Researcher: Which surface of the target does the binder cover?

Modeller: The target is a DUF2513 domain-containing protein from Gammaproteobacteria, and the binder is a nanobody. The covered patch is mostly helical. Its middle is small and fairly neutral, with Ser36, Ser37, Ala38, Cys40 and Val41, while Lys17, Arg32 and Lys34 bring positive charge around it. All the structures here are predicted, and each verdict on binding comes from how the predicted interface scores, not from an experiment.

Researcher: Here is the target sequence: MERDQKLLMKILEVCIKNSDDWKLDLSAKDIRGKFSSAECVHWSGVVVDGHIELLVDLGCINVEGEAPDIRIQRVTNAGYNYLDRSRRLSLRSSELPIH

And this is the starting nanobody, the first parent: QVQLVESGGGLVQAGGSLRLSCAASGYLSDLKTVGWFRQAPGKEREGVAAMYIDTGQTLYADSVKGRFTISRDKGKNTVYLQMDSLKPEDTATYYCAADPKDSDDDEVSQWGQGTQVTVSS

Modeller: In that parent, framework Phe37 sits against target Ser37 and Cys40. From CDR2, Ala50 touches target Ala38 and Val41, while Tyr52 and Leu59 both lean on target Ala38. In CDR3, Asp99 hydrogen-bonds to target Ser37, through both its side chain and its backbone, and rests against target Ser36.

Researcher: Take G35Q in CDR1 plus L59W in CDR2. What happens?

Modeller: The mutant is predicted to bind far worse, so the parent stays. Binder Gly35 only grazes target Ser37, and Leu59 covers target Ala38. The mutant's pose is too uncertain to read new contacts. Two larger side chains may be too bulky here, but the pair can't be separated.

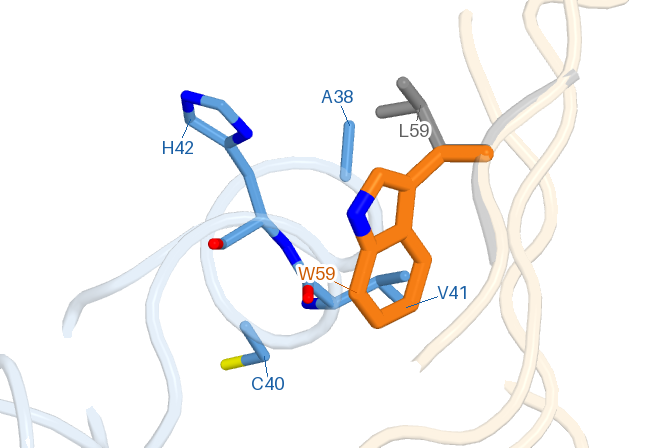
L59W, with the old side chain in gray, the new one in orange and target Ala38, Cys40, Val41 and His42 in blue. Dashes in these pictures mark polar contacts in a single prediction; some don't hold up in repeat predictions, and the text doesn't count them.

Researcher: Next, D99G plus V108I, both in CDR3?

Modeller: This mutant is predicted to bind better and becomes the parent. Gly99 gives up Asp99's hydrogen bonds to target Ser37. Ile108, where valine had no steady contact, now rests against target Ser36 and Ser37 and pairs backbone to backbone with target Phe35. Ala50 also reaches target Ser37. The greasy contact at 108 may outweigh the lost polar ones, though the two mutations arrive together.

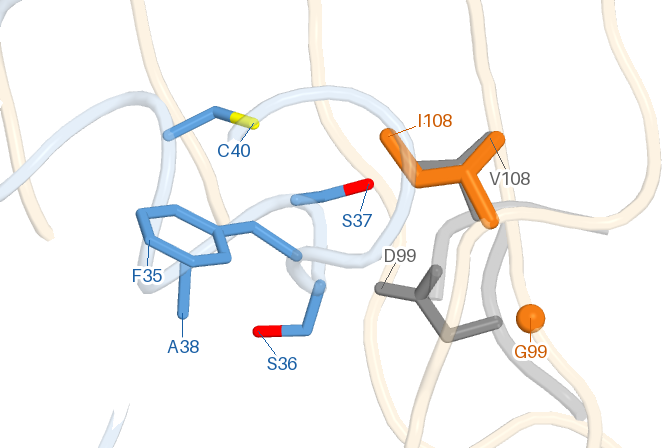
V108I and D99G, with target Phe35, Ser36, Ser37, Ala38 and Cys40.

Researcher: Position 99 is now glycine. What does G99T do?

Modeller: It is predicted to bind worse, and the parent is kept. That is surprising from the contacts: Thr99 touches target Ser36 and hydrogen-bonds to the backbone of target Ser37, and Thr33 in CDR1 gains a hydrogen bond to Ser37. The one listed loss is Ala50's contact with target Ser37, which hardly seems enough to explain the result.

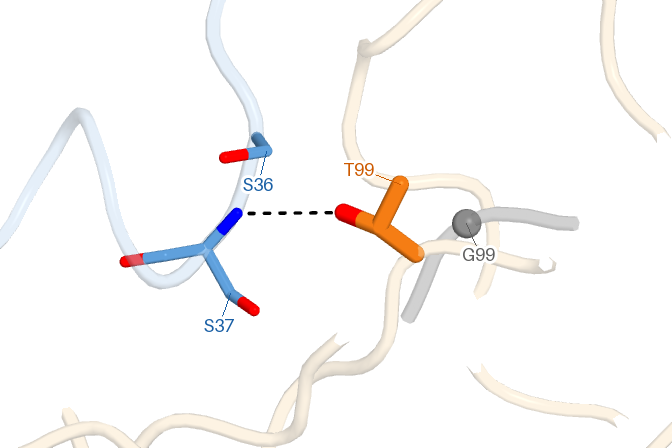
G99T, with target Ser36 and Ser37.

Researcher: And A50Y, in CDR2?

Modeller: The A50Y mutant is predicted to bind far worse; the parent stands. Ala50 nestles against target Ser37, Ala38 and Val41, and no dependable pose emerges with tyrosine. A large aromatic ring probably lacks room where a methyl group fits.

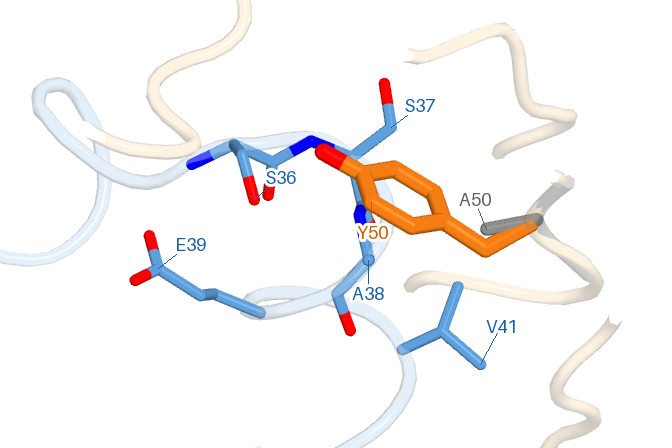
A50Y placed on the parent's pose, with target Ser36, Ser37, Ala38, Glu39 and Val41.

Researcher: Back in CDR3, how about I108V plus S109A?

Modeller: Predicted to bind worse, so nothing carries forward. Val108 keeps its backbone pairing with target Phe35 and its contact with target Ser37, but loses target Ser36. Residue 109 has no steady target contact before or after. Tyr52 also loses target His99. The shorter side chain at 108 may cost some contact, but S109A could contribute too.

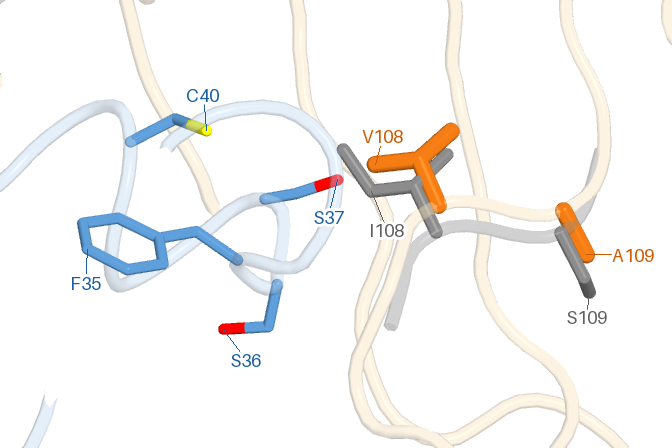
I108V and S109A, with target Phe35, Ser36, Ser37 and Cys40.

Researcher: What about T33N in CDR1 plus Y52N in CDR2?

Modeller: That mutant is predicted to bind far worse, and the parent remains. Thr33 makes only light contact with target Ser36, Ser37 and Ala38. Tyr52 does more, covering target Ala38 and His99 and hydrogen-bonding to the His99 backbone. The new pose is unreliable. Losing tyrosine's aromatic surface is a likely cost, but the pair leaves the blame shared.

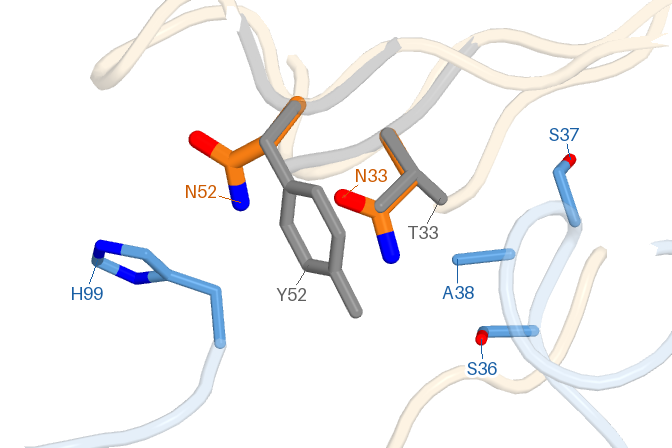
Y52N and T33N placed on the parent's pose, with target Ser36, Ser37, Ala38 and His99.

Researcher: Now G35R in CDR1 plus D54R in CDR2?

Modeller: It's predicted to bind far worse, leaving the parent unchanged. Gly35 lies lightly beside target Ser37, and Asp54 has no steady target contact. The mutant gives no trustworthy interface. Two added arginines may suit a patch edged with lysine and arginine poorly, since like charges repel.

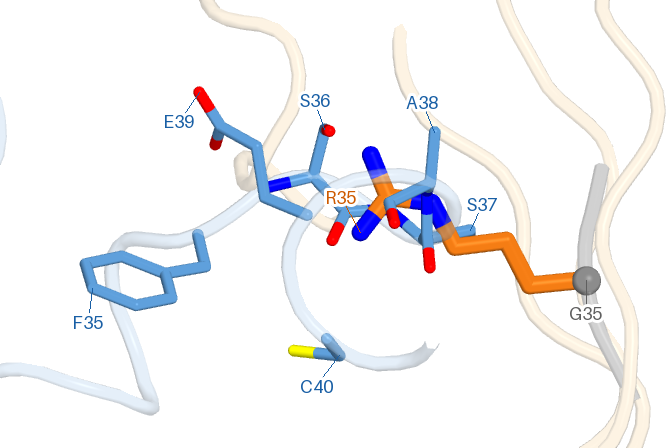
G35R placed on the parent's pose, with target Phe35, Ser36, Ser37, Ala38, Glu39 and Cys40.

Researcher: D54R again, this time with L59D, also in CDR2?

Modeller: Again the mutant is predicted to bind far worse, and the parent holds. Leu59 rests on target Ala38, whereas the mutant's contacts can't be read with confidence. A charged aspartate is a poor match for that nonpolar neighbour, though D54R may add to the damage.

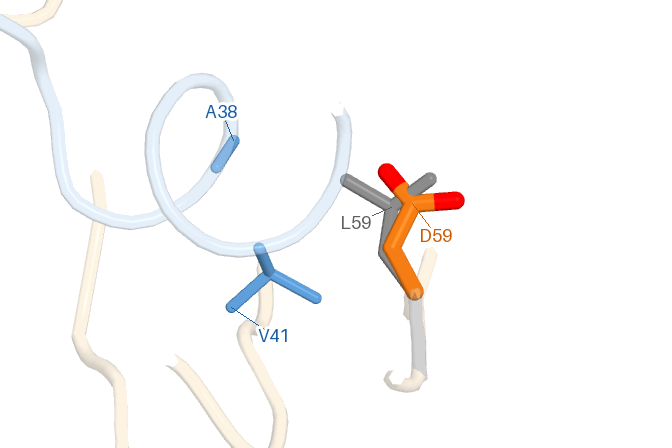
L59D placed on the parent's pose, with target Ala38 and Val41.

Researcher: Suppose G99T returns, joined by T33D in CDR1?

Modeller: This mutant is predicted to bind better and becomes the parent. Asp33 replaces threonine's light touch with hydrogen bonds to target Ser36 and Ser37 and to the backbones of Ser37 and Ala38. Thr99 again touches target Ser36 and bonds to the Ser37 backbone. Since G99T alone is predicted to be worse in the same parent, the gain seems to depend on Asp33, whose acid group suits this polar spot. T33D alone remains untested.

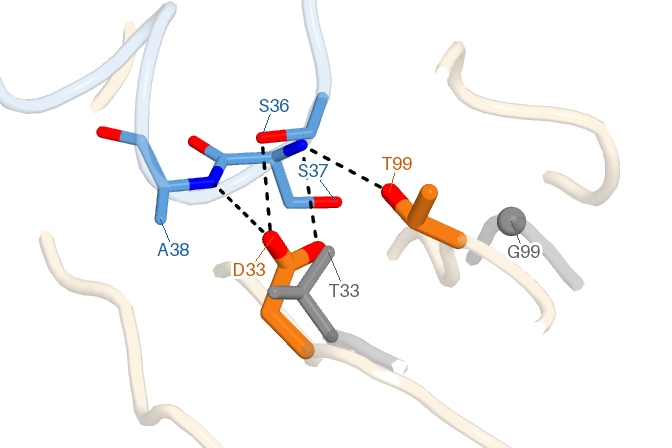
T33D and G99T, with target Ser36, Ser37 and Ala38.

Researcher: From this parent, what do G35N in CDR1 and Y52R in CDR2 do together?

Modeller: They are predicted to bind far worse, so the parent stays. Gly35 just brushes target Ser37, and Tyr52 covers target Ala38; neither replacement has a pose worth interpreting. Arginine trades an aromatic surface for a positive charge beside a nonpolar residue, a plausible cost that G35N may share.

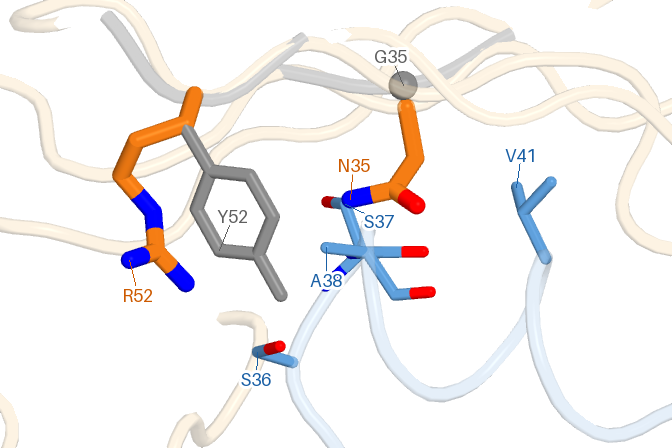
Y52R and G35N placed on the parent's pose, with target Ser36, Ser37, Ala38 and Val41.

Researcher: Does A50Y fare differently in this parent?

Modeller: No, it is still predicted to bind far worse, and the parent is retained. Ala50 now sits against target Ala38 and Val41, and tyrosine once more yields no settled pose. The repeat strengthens the inference that this CDR2 position is too tight for a bulky ring.

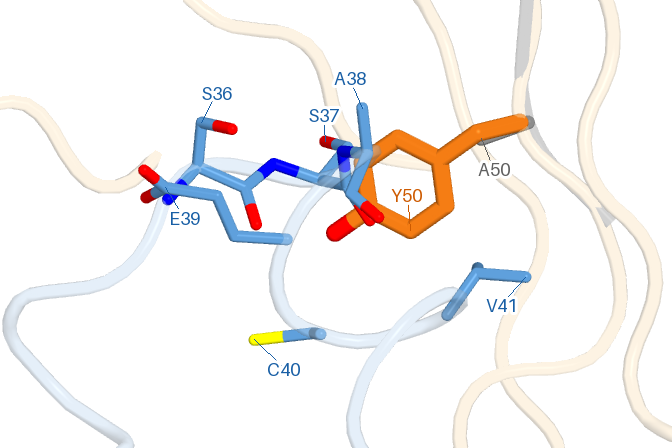
A50Y placed on the parent's pose, with target Ser36, Ser37, Ala38, Glu39, Cys40 and Val41.

Researcher: How about D33S in CDR1 plus D104S in CDR3?

Modeller: The pair is predicted to bind far worse; the parent survives. Ser33 still hydrogen-bonds to target Ser37, but Asp33's bonds to target Ser36 and the Ala38 backbone disappear. Residue 104 keeps its backbone hydrogen bond to target Lys17 either way. Serine is shorter and uncharged, which may weaken the hold at 33, while losing the acid at 104 near a lysine may matter too.

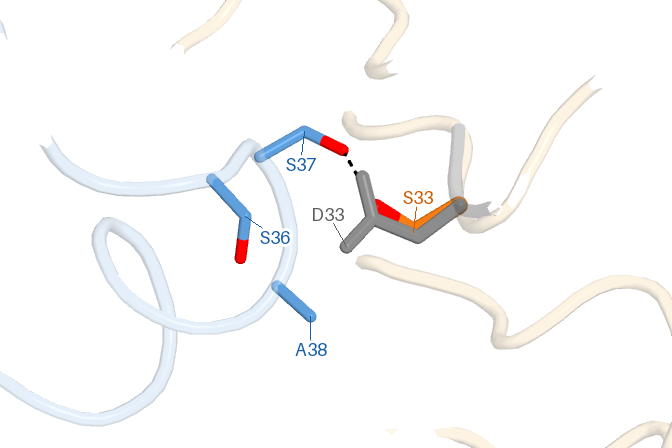
D33S, with target Ser36, Ser37 and Ala38.

Researcher: And D33V plus D106L, the latter in CDR3?

Modeller: Predicted to bind far worse, with no change of parent. Asp33 supplies the hydrogen bonds just described, which valine's side chain cannot make. Asp106 pairs backbone to backbone with target Ser36, but its negative charge lies near target Glu39. Removing that clash doesn't rescue the mutant, and its pose is too doubtful to divide the blame.

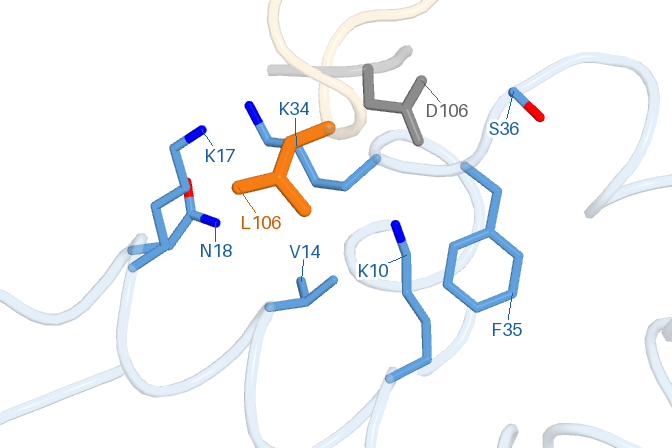
D106L placed on the parent's pose, with target Lys10, Val14, Lys17, Asn18, Lys34, Phe35 and Ser36.

Researcher: What does T99K do in CDR3?

Modeller: It is predicted to bind worse, so threonine stays. Lys99 still touches target Ser36, but swaps the hydrogen bond to the Ser37 backbone for one to the Lys34 backbone. Nearby, Glu107 loses its salt bridge with target Lys34, and Asp106 loses its pairing with target Ser36. Placing a positive charge near target Lys34 is a likely problem.

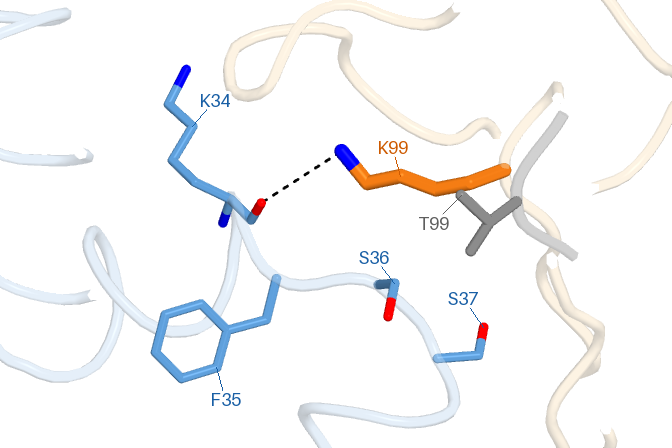
T99K, with target Lys34, Phe35, Ser36 and Ser37.

Researcher: Try A50M plus Y52W, both in CDR2?

Modeller: This mutant is predicted to bind far worse, and the parent is unchanged. Ala50 meets target Ala38 and Val41, and Tyr52 also meets Ala38. No firm pose replaces them. Both new side chains are larger, so crowding is a reasonable guess, but neither mutation is isolated.

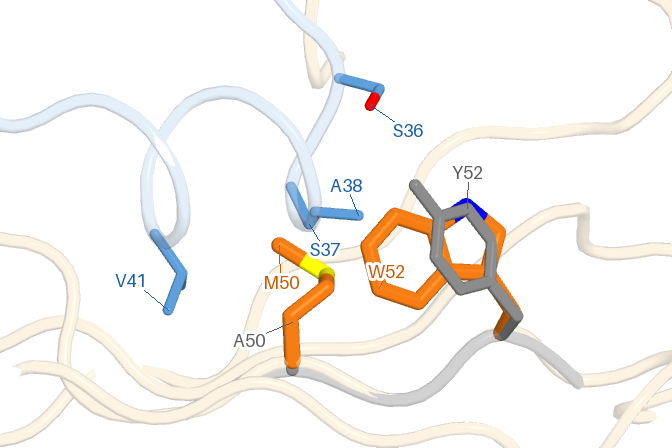
A50M and Y52W placed on the parent's pose, with target Ser36, Ser37, Ala38 and Val41.

Researcher: D33E keeps the charge but lengthens the side chain. Which way does it go?

Modeller: It is predicted to bind better, and Glu33 enters the parent. Glutamate keeps the hydrogen bonds to the backbones of target Ser37 and Ala38, but drops those to the Ser36 and Ser37 side chains. Ala50 regains target Ser37 and loses Val41. The contacts don't clearly explain the gain; they show only that the acid's backbone bonds persist.

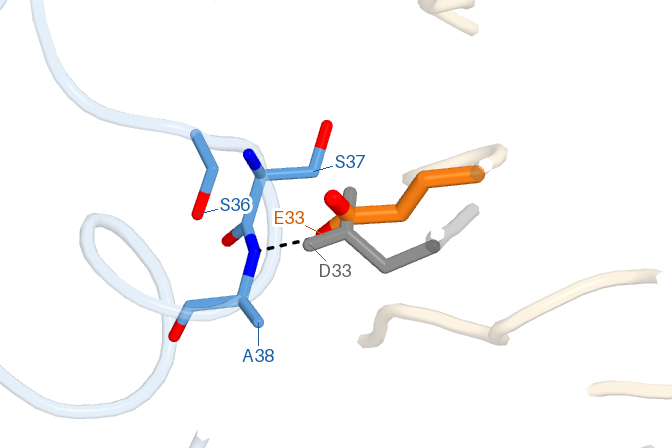
D33E, with target Ser36, Ser37 and Ala38.

Researcher: Now I108V in CDR3, without S109A?

Modeller: It is predicted to bind about equally well, so the parent stays. Val108 still rests against target Ser36 and Ser37, and shows a backbone pairing with target Phe35. Both side chains are nonpolar, which fits the similar result. S109A may therefore have hurt the earlier pair, although the parent differs.

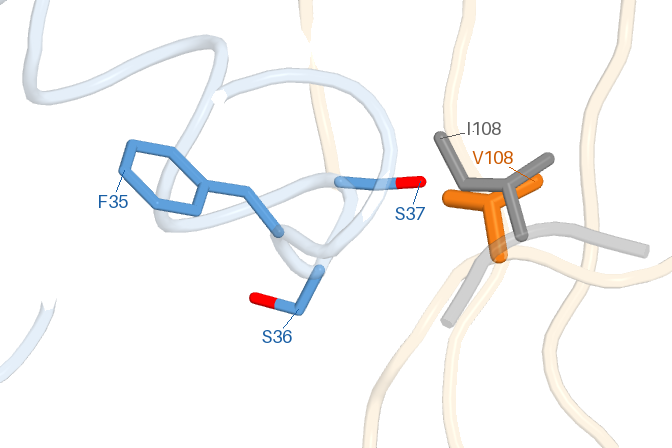
I108V, with target Phe35, Ser36 and Ser37.

Researcher: And E107Y, also in CDR3?

Modeller: That one is predicted to bind worse, and glutamate remains. Tyr107 still lies against target Lys34 but cannot form Glu107's salt bridge with it. The lost charge pairing is the likely reason.

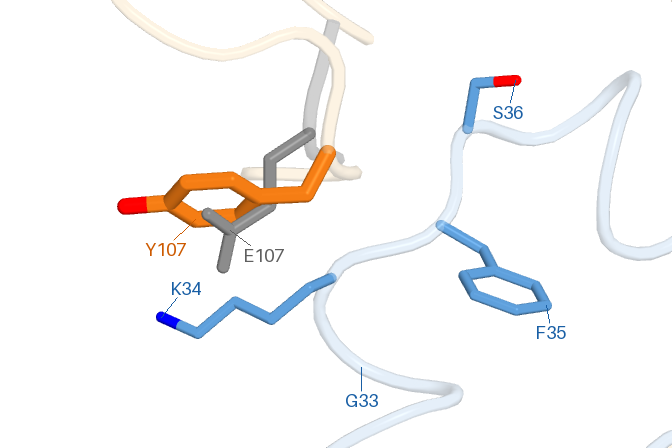
E107Y, with target Gly33, Lys34, Phe35 and Ser36.

Researcher: Where does that leave the best design?

Modeller: It is the D33E mutant, which differs from the start by T33E, D99T and V108I. It is predicted to bind far better than the start, with moderate confidence in its interface. Its sequence is: QVQLVESGGGLVQAGGSLRLSCAASGYLSDLKEVGWFRQAPGKEREGVAAMYIDTGQTLYADSVKGRFTISRDKGKNTVYLQMDSLKPEDTATYYCAATPKDSDDDEISQWGQGTQVTVSS

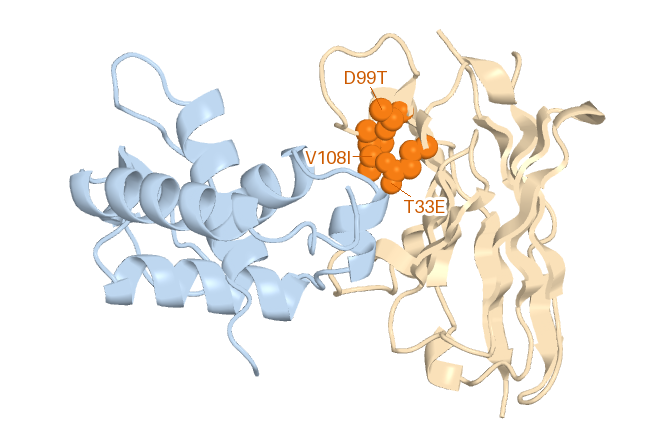
The whole final complex, target pale blue and binder pale orange, with the side chains that differ from the start as orange spheres.

Researcher: So what does this target want from a binder?

Modeller: The predictions favor an acid at 33, hydrogen-bonding to the backbones of target Ser37 and Ala38; asparagine, serine and valine there all appear in losing pairs. They favor small alanine at 50, where tyrosine fails twice on its own. Tyr52 and Leu59 look best left as they are, covering target Ala38, though their replacements were only tried in pairs.

In CDR3, a nonpolar isoleucine or valine suits 108, against target Ser36 and Ser37. At 99, threonine works beside an acid at 33, but lysine is disfavored. Glu107 is worth keeping for target Lys34. Asp105 and framework Glu44 form salt bridges with target Lys17 and Arg32, while framework Phe37 rests on target Ser37 and Cys40; none of these three has been varied.

What to avoid is bulk at 50 and added positive charge near the target's lysines. Larger side chains at Gly35, and arginine at 54, also look risky, but only from paired mutations.